Designing an antibody Fv against bacterial S-adenosylmethionine decarboxylase proenzyme

The target is bacterial S-adenosylmethionine decarboxylase proenzyme: MAKKFLGIHVIAELHGCNPEILNNPELITQILLKAAKDAKVTVVDYITKKFEPQGVSAVVVISESHITIHTWPEIEYAALDFYTCGEEDPEKAVREIAKDLGTREMTIFKATRGNINKIKKILKQKRENGEDGKNETRAKQIQVLL

The starting Fv, with each chain numbered sequentially, is: VH: EVQLVQSGPELKKPGASVKVSCKASGYTFTSFTMNWVRQAPGQGLEWMGWIKTKLGRPTYADDFKGRFVFSLDTSVSTAYLQISSLKAEDTAVYYCERSVTEGNWGQGTLVTVSS VL: DIQVTQSPSSLSASVGDRVTITCITSTDIGYAINWYQQKPGKVPKLLISGASTLRPGVPSRFSGSGSGTDFTLTISSLQPEDVATYYCLQFFNYVETFGQGTKVEIK

Co-folded model of the target and the binder:
Amino acid sequence: MAKKFLGIHVIAELHGCNPEILNNPELITQILLKAAKDAKVTVVDYITKKFEPQGVSAVVVISESHITIHTWPEIEYAALDFYTCGEEDPEKAVREIAKDLGTREMTIFKATRGNINKIKKILKQKRENGEDGKNETRAKQIQVLL
Amino acid sequence: EVQLVQSGPELKKPGASVKVSCKASGYTFTSFTMNWVRQAPGQGLEWMGWIKTKLGRPTYADDFKGRFVFSLDTSVSTAYLQISSLKAEDTAVYYCERSVTEGNWGQGTLVTVSS
Amino acid sequence: DIQVTQSPSSLSASVGDRVTITCITSTDIGYAINWYQQKPGKVPKLLISGASTLRPGVPSRFSGSGSGTDFTLTISSLQPEDVATYYCLQFFNYVETFGQGTKVEIK
Repeated sequence: MAKKFLGIHVIAELHGCNPEILNNPELITQILLKAAKDAKVTVVDYITKKFEPQGVSAVVVISESHITIHTWPEIEYAALDFYTCGEEDPEKAVREIAKDLGTREMTIFKATRGNINKIKKILKQKRENGEDGKNETRAKQIQVLL
Repeated sequence: EVQLVQSGPELKKPGASVKVSCKASGYTFTSFTMNWVRQAPGQGLEWMGWIKTKLGRPTYADDFKGRFVFSLDTSVSTAYLQISSLKAEDTAVYYCERSVTEGNWGQGTLVTVSS
Repeated sequence: DIQVTQSPSSLSASVGDRVTITCITSTDIGYAINWYQQKPGKVPKLLISGASTLRPGVPSRFSGSGSGTDFTLTISSLQPEDVATYYCLQFFNYVETFGQGTKVEIK
């Protein structure tokens, strides 16, 4: 079946989180890695940084995209995003992270990324404008993915 | 080096009050919560509550709502535990702890309540 | 209120034995649990933070595991200096709870 987009990006505002969890870089890392494992995505690498006087920023690189978080323990807030390639919606994993942070209130935004119809249109326009052979190969590959 | 130095032991009679101090050094006092933990003789650890050191906002465990008051003096990086209307069962060692994540404990303050 | 059930309340083992101590919580707390060691007459010491993170200076024979509701502290080869009372602490919500403790002794 044809894909409509390359990936789904979930962005979450996490409010009323436990500040002891938000200020713990090892625990933040564990929570993100667990969410990746539960979402059955492959972790490639991760970086976690503790800030002074408080706060944590973490990035988990997965083979399909990434998970990132930045925390403000002093206001019990975390900014979270989970981007994954494909049609698997990362919302379940985002909700599990929020639960593990003790989140009391959450707002979720979603975006589809890499609109396939727009990509096809752009590649078709390049072929019609004389980008011979090379453009046809890319357009053919996109059609296979669809 | 992070240190939490508590005030010395107290011997009190029932009905009196006591104020235990916990002076912090070696870190930014207002960036970490301060916990209070009680241990009665021969007993386990009891979490009493914590205080957010930036705004002075306490949270108390249910058993410690009432006679137990947490306070701060941020100008001297010090947290306080005040216990009013002392009872014999308040006899215990009282600890301060910087944030459960950091693992820094005061040396404890023995409060003894006897007639 | 999150209930914490720590077991056993005491144990006696030989030097070199593997020792396990468990904490079970009434609700899913993710990884929000710590383990403490208190030797007689001493202040508590944080051994394991966030279920499994070994604190600096803690011997590698100590380890923690688990997530959700079931958590374990393991001493892979008990040593004489490990005689102490061990506590877990859940800190998932604003109301924290210690387990009742496990007294570890050498036979």

All structures and binding outcomes here come from computation, not from measurement.

The heavy-chain Ser31Glu variant is predicted to lose affinity for the target. In the starting design, which serves as the reference, this CDR-H1 serine rests against Pro53 in a target loop. A longer, charged side chain may fit poorly there, but the variant cannot be placed reliably on the target, so its contacts are unknown.

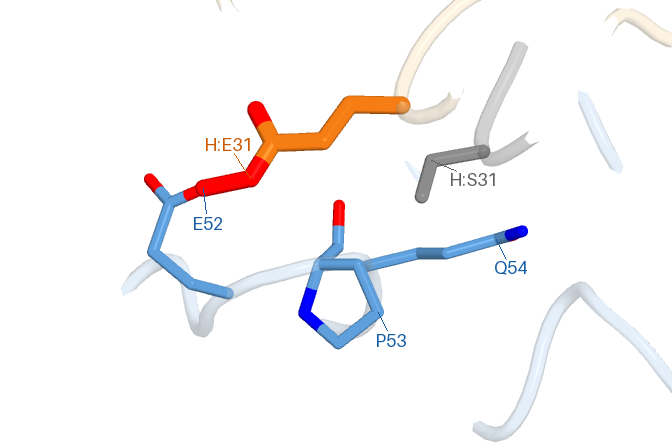
Heavy-chain Ser31Glu near target Glu52, Pro53 and Gln54, with the old side chain gray, the new one orange and target residues blue. Each close-up shows one of several predicted models, with close polar atoms joined by dashes; the text goes by what most predictions agree on, which may be fewer bonds.

Next to the reference, the variant with heavy-chain Val100Gln + light-chain Gly50Leu + light-chain Asn93Phe is expected to bind worse. Val100 in CDR-H3 lies against target Glu20, while Gly50 in CDR-L2 grazes target Leu27 and Gln30, and Asn93 in CDR-L3 grazes Asn18. All three replacements are larger, so crowding is plausible, but the modelled complex is uncertain and no single substitution can be blamed.

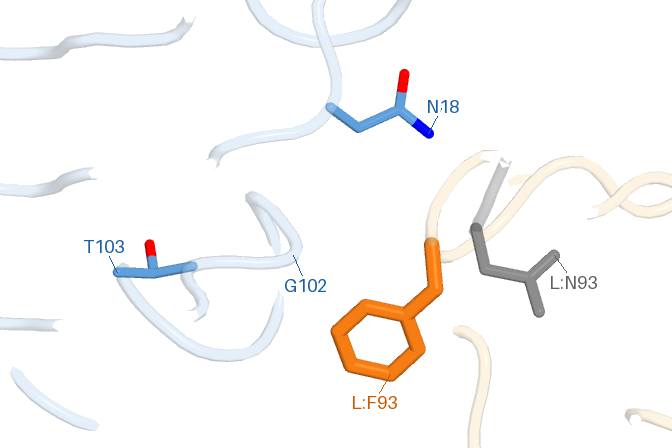
Light-chain Asn93Phe near target Asn18, Gly102 and Thr103.

After light-chain Ala32Leu, the predicted affinity is lower. This CDR-L1 alanine makes only slight contact with target Ile21. Leucine could in principle extend a hydrophobic contact, yet no dependable binding geometry emerges, and there may be too little room.

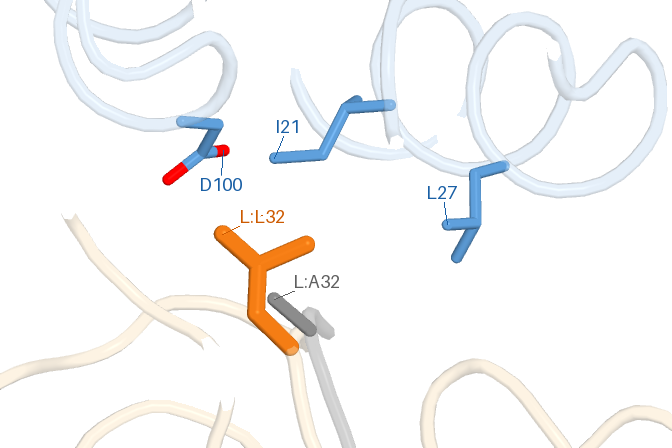
Light-chain Ala32Leu near target Ile21, Leu27 and Asp100.

Light-chain Gly30Phe, also in CDR-L1, weakens computed binding. The glycine just reaches target Asp100, and the variant's position on the target is unresolved. An aromatic ring may be too bulky here, or the loop may need the backbone freedom of glycine.

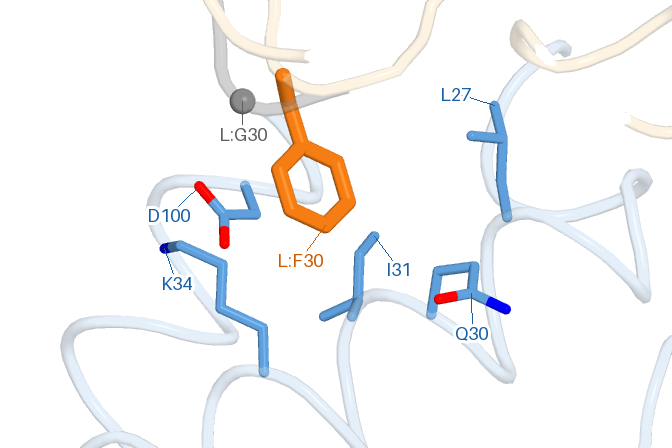
Light-chain Gly30Phe near target Leu27, Gln30, Ile31, Lys34 and Asp100.

The heavy-chain Arg57Tyr variant is expected to lose affinity. Arg57 in CDR-H2 sits at the fringe of target Glu76. Its positive charge may help even without a salt bridge, although the modelled complex with tyrosine is too uncertain to confirm this.

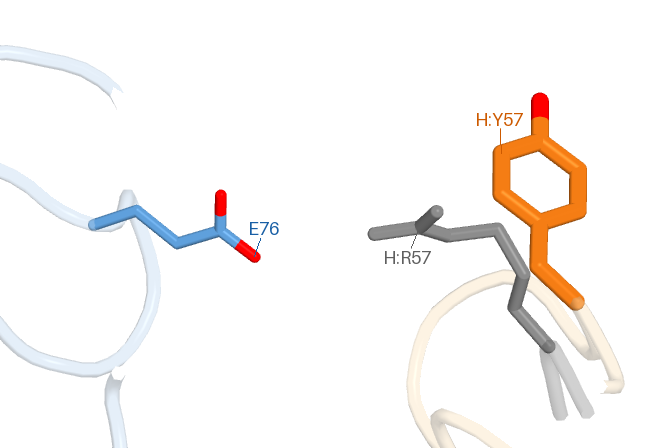
Heavy-chain Arg57Tyr near target Glu76.

Compared with the reference, the light-chain Phe92Tyr variant is predicted to bind better. In CDR-L3, Phe92 packs against target Lys99 and Asp100 and makes a backbone hydrogen bond to Asn18. Tyrosine keeps these contacts, reaches Gly102 and adds a hydrogen bond to the backbone of Lys99. The hydroxyl probably helps by supplying a polar partner while preserving the ring's fit. This variant becomes the reference.

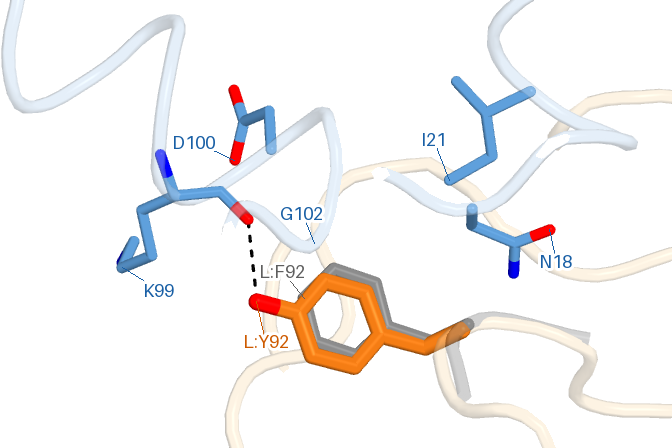
Light-chain Phe92Tyr near target Asn18, Ile21, Lys99, Asp100 and Gly102.

After light-chain Tyr94Arg, the computed affinity is much higher. Tyr94 in CDR-L3 hydrogen-bonds to the target backbone at Gly16 and Cys17 and to Glu76, and lies against Pro19 and Arg104. Arginine retains the backbone bonds and the Pro19 contact, and forms a salt bridge with Glu76. That charge pairing appears to outweigh any repulsion from target Arg104.

The heavy chain adjusts too: Thr101 gains hydrogen bonds to target Glu20, while Ser99 loses its bond to that residue and Trp50 leaves target Pro19. Arg94 is carried forward with Tyr92.

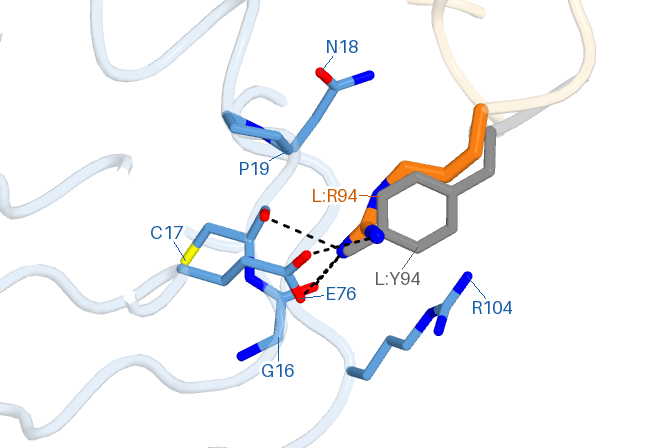
Light-chain Tyr94Arg near target Gly16, Cys17, Pro19, Glu76 and Arg104.

Heavy-chain Ser31Asp + heavy-chain Phe32Tyr + light-chain Gly30Asn, all in the CDR1 loops, greatly weakens predicted binding. Asp31 keeps the backbone hydrogen bond to target Gln54 but trades packing against Pro53 for Glu74, another acid. Tyr32 exchanges packing against Pro53 for a hydrogen bond to its backbone and contact with Gln54. Asn30 brushes several more target residues than glycine does, and nearby light-chain Asp28 loses its salt bridge to target Lys99. The effects cannot be separated, though the result echoes the earlier losses with an acid at heavy-chain 31 and a larger residue at light-chain 30.

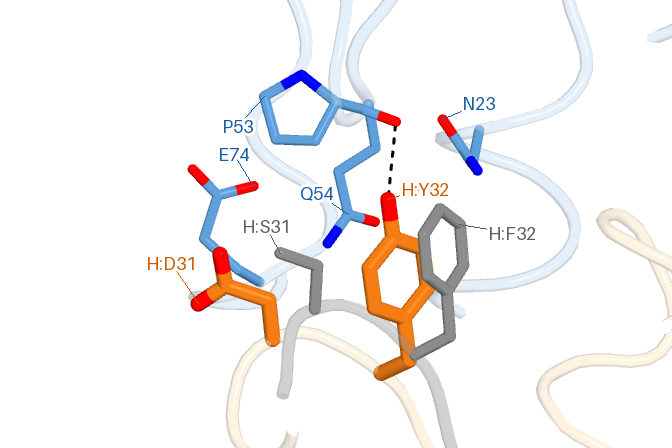
Heavy-chain Ser31Asp and Phe32Tyr near target Asn23, Pro53, Gln54 and Glu74.

The variant with heavy-chain Thr33Arg + light-chain Asn93Tyr + light-chain Arg94Asp is predicted to lose affinity. In CDR-H1, Arg33 lies against target Pro19, whereas threonine only skims Glu20. Tyr93 remains peripheral. Asp94 gives up the bonds to target Gly16 and Cys17 and the salt bridge to Glu76, leaving only a faint contact with Arg104. A short acid seems ill suited to this site, but the other substitutions may share in the loss.

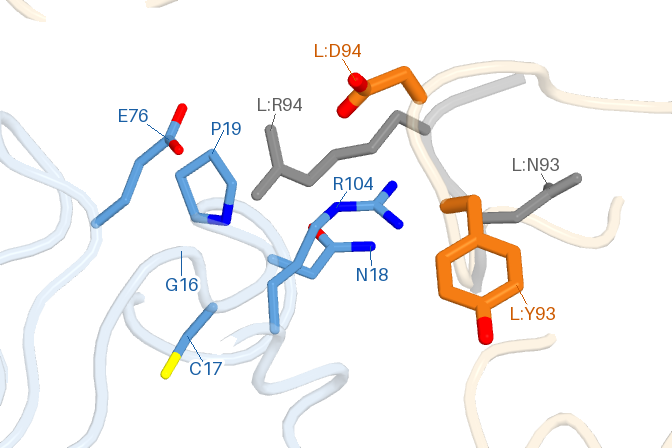
Light-chain Asn93Tyr and Arg94Asp near target Gly16, Cys17, Asn18, Pro19, Glu76 and Arg104.

Next to the reference, the light-chain Ser52Thr variant is expected to bind about equally well. Both hydroxyl side chains let this CDR-L2 position hydrogen-bond to Gln30 on a target helix. Threonine adds some packing against the same residue without evident benefit, and serine is retained.

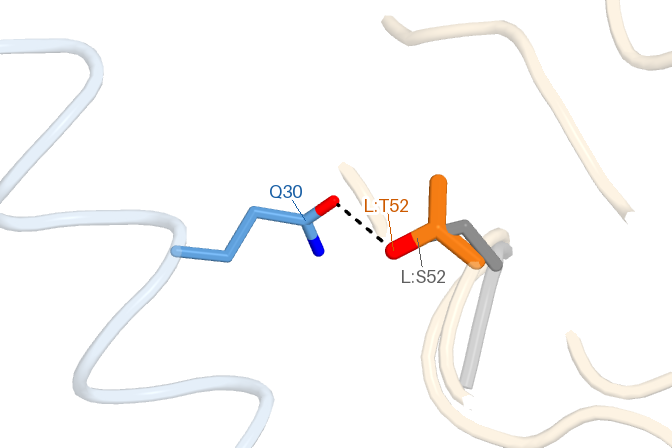
Light-chain Ser52Thr near target Gln30.

After heavy-chain Lys52Asn + heavy-chain Thr101Asn + light-chain Asn93Ser, the predicted affinity is higher. In CDR-H2, Asn52 replaces the lysine's salt bridge to target Glu76 with hydrogen bonds to Glu76 and the backbone of Glu74. In CDR-H3, Asn101 keeps the bond to the backbone of target Glu20, gives up threonine's other bonds to it, and hydrogen-bonds to Asn24 instead of merely lying against it. Ser93, like asparagine, scarcely meets target Asn18.

Elsewhere, heavy-chain Thr33 and Trp50 settle against target Pro19, and heavy-chain Lys54 against Glu74. Salt bridges are lost from heavy-chain Glu102 to target Lys50 and from light-chain Asp28 to target Lys99. Well-placed neutral hydrogen bonds and added packing may more than repay those losses, though no substitution is tested alone. All three enter the reference.

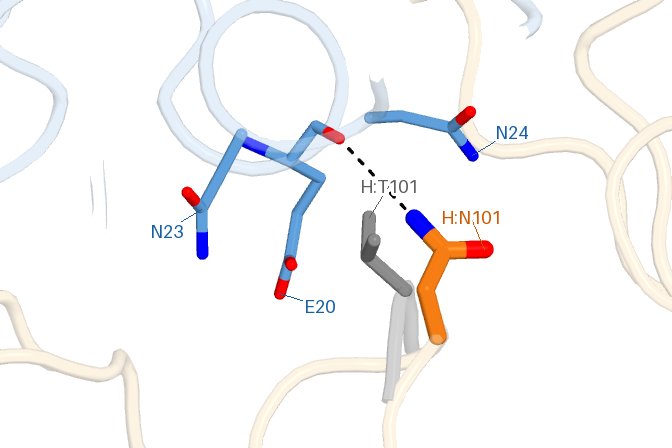
Heavy-chain Thr101Asn near target Glu20, Asn23 and Asn24.

Light-chain Phe91Ser, in CDR-L3, sharply weakens computed binding. The phenylalanine packs against target Glu20, Ile21 and Leu27, and its backbone hydrogen-bonds to Asn18. Serine is too small and polar to cover that largely hydrophobic patch, and the variant has no trustworthy placement on the target. The ring is probably an anchor of the interface.

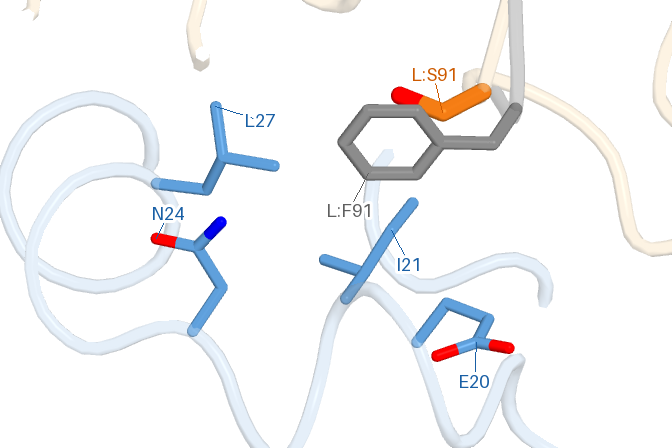
Light-chain Phe91Ser, overlaid on the reference complex, near target Glu20, Ile21, Asn24 and Leu27.

The light-chain Tyr92Phe variant is expected to lose affinity. In the current reference, Tyr92 hydrogen-bonds to target Asp100. Phenylalanine keeps the packing against Asp100 and the backbone bond to Asn18, but cannot make this polar contact. The reversal supports a role for the hydroxyl, even though its modelled partner differs between designs.

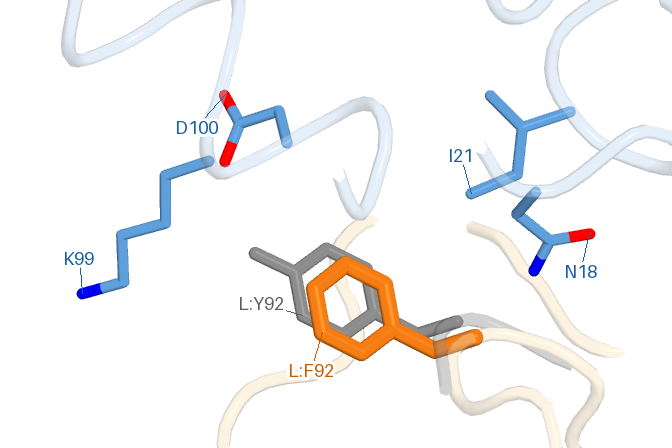
Light-chain Tyr92Phe near target Asn18, Ile21, Lys99 and Asp100.

Compared with the reference, the light-chain Tyr31Asn variant is predicted to bind worse. Both residues lie against target Gln30 from CDR-L1, so the contacts do not explain the difference. The broader aromatic surface may simply cover the helix better.

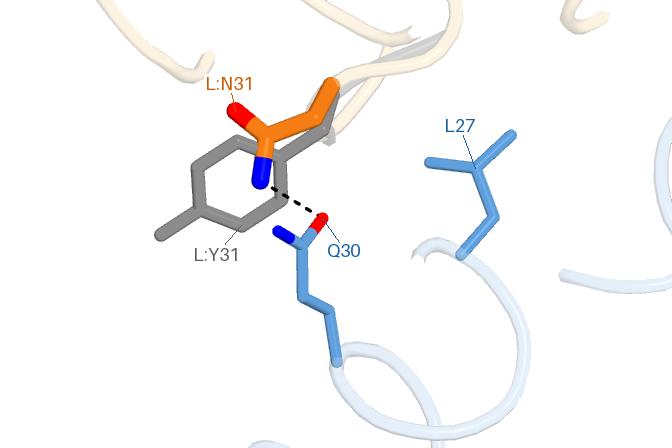
Light-chain Tyr31Asn near target Leu27 and Gln30.

The best design overall carries heavy-chain Lys52Asn + Thr101Asn and light-chain Phe92Tyr + Asn93Ser + Tyr94Arg. It is predicted to bind far better than the starting Fv, and its interface is modelled with confidence.

Its sequence is: VH: EVQLVQSGPELKKPGASVKVSCKASGYTFTSFTMNWVRQAPGQGLEWMGWINTKLGRPTYADDFKGRFVFSLDTSVSTAYLQISSLKAEDTAVYYCERSVNEGNWGQGTLVTVSS VL: DIQVTQSPSSLSASVGDRVTITCITSTDIGYAINWYQQKPGKVPKLLISGASTLRPGVPSRFSGSGSGTDFTLTISSLQPEDVATYYCLQFYSRVETFGQGTKVEIK

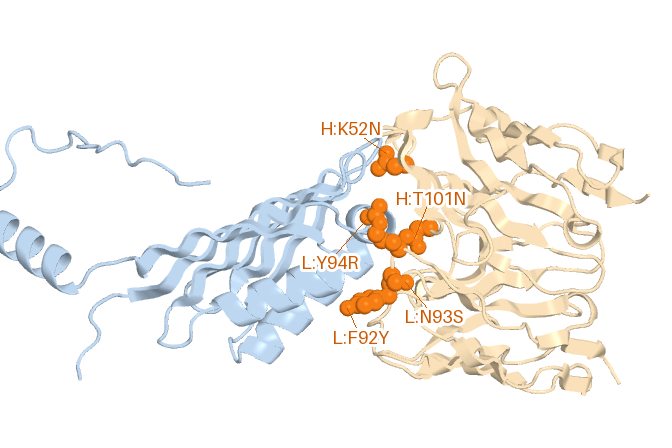
The final complex, with the target pale blue, the binder pale orange and side chains that differ from the start as orange spheres.

The predictions favor an interface built around CDR-L3. Light-chain 91 calls for a large hydrophobic ring against target Ile21 and Leu27, and 92 for a tyrosine whose hydroxyl can reach Lys99 or Asp100. Light-chain 94 does best with arginine, which links the target backbone at Gly16 and Cys17 to Glu76. Along target Gln30, tyrosine is preferred to asparagine at light-chain 31, and either serine or threonine serves at 52. On the heavy chain, asparagines at 52 and 101 supply hydrogen bonds around target Glu74, Glu76, Glu20 and Asn24, although they are favored only as a set with light-chain Ser93.

The predictions argue against enlarging light-chain Gly30 or Ala32, placing an acid at heavy-chain 31, and exchanging heavy-chain Arg57 for tyrosine. Aromatic residues at light-chain 93 and aspartate at 94 are also suspect, though tested only in combinations. This target appears to reward conserved aromatic packing and accurately placed polar groups more than added bulk.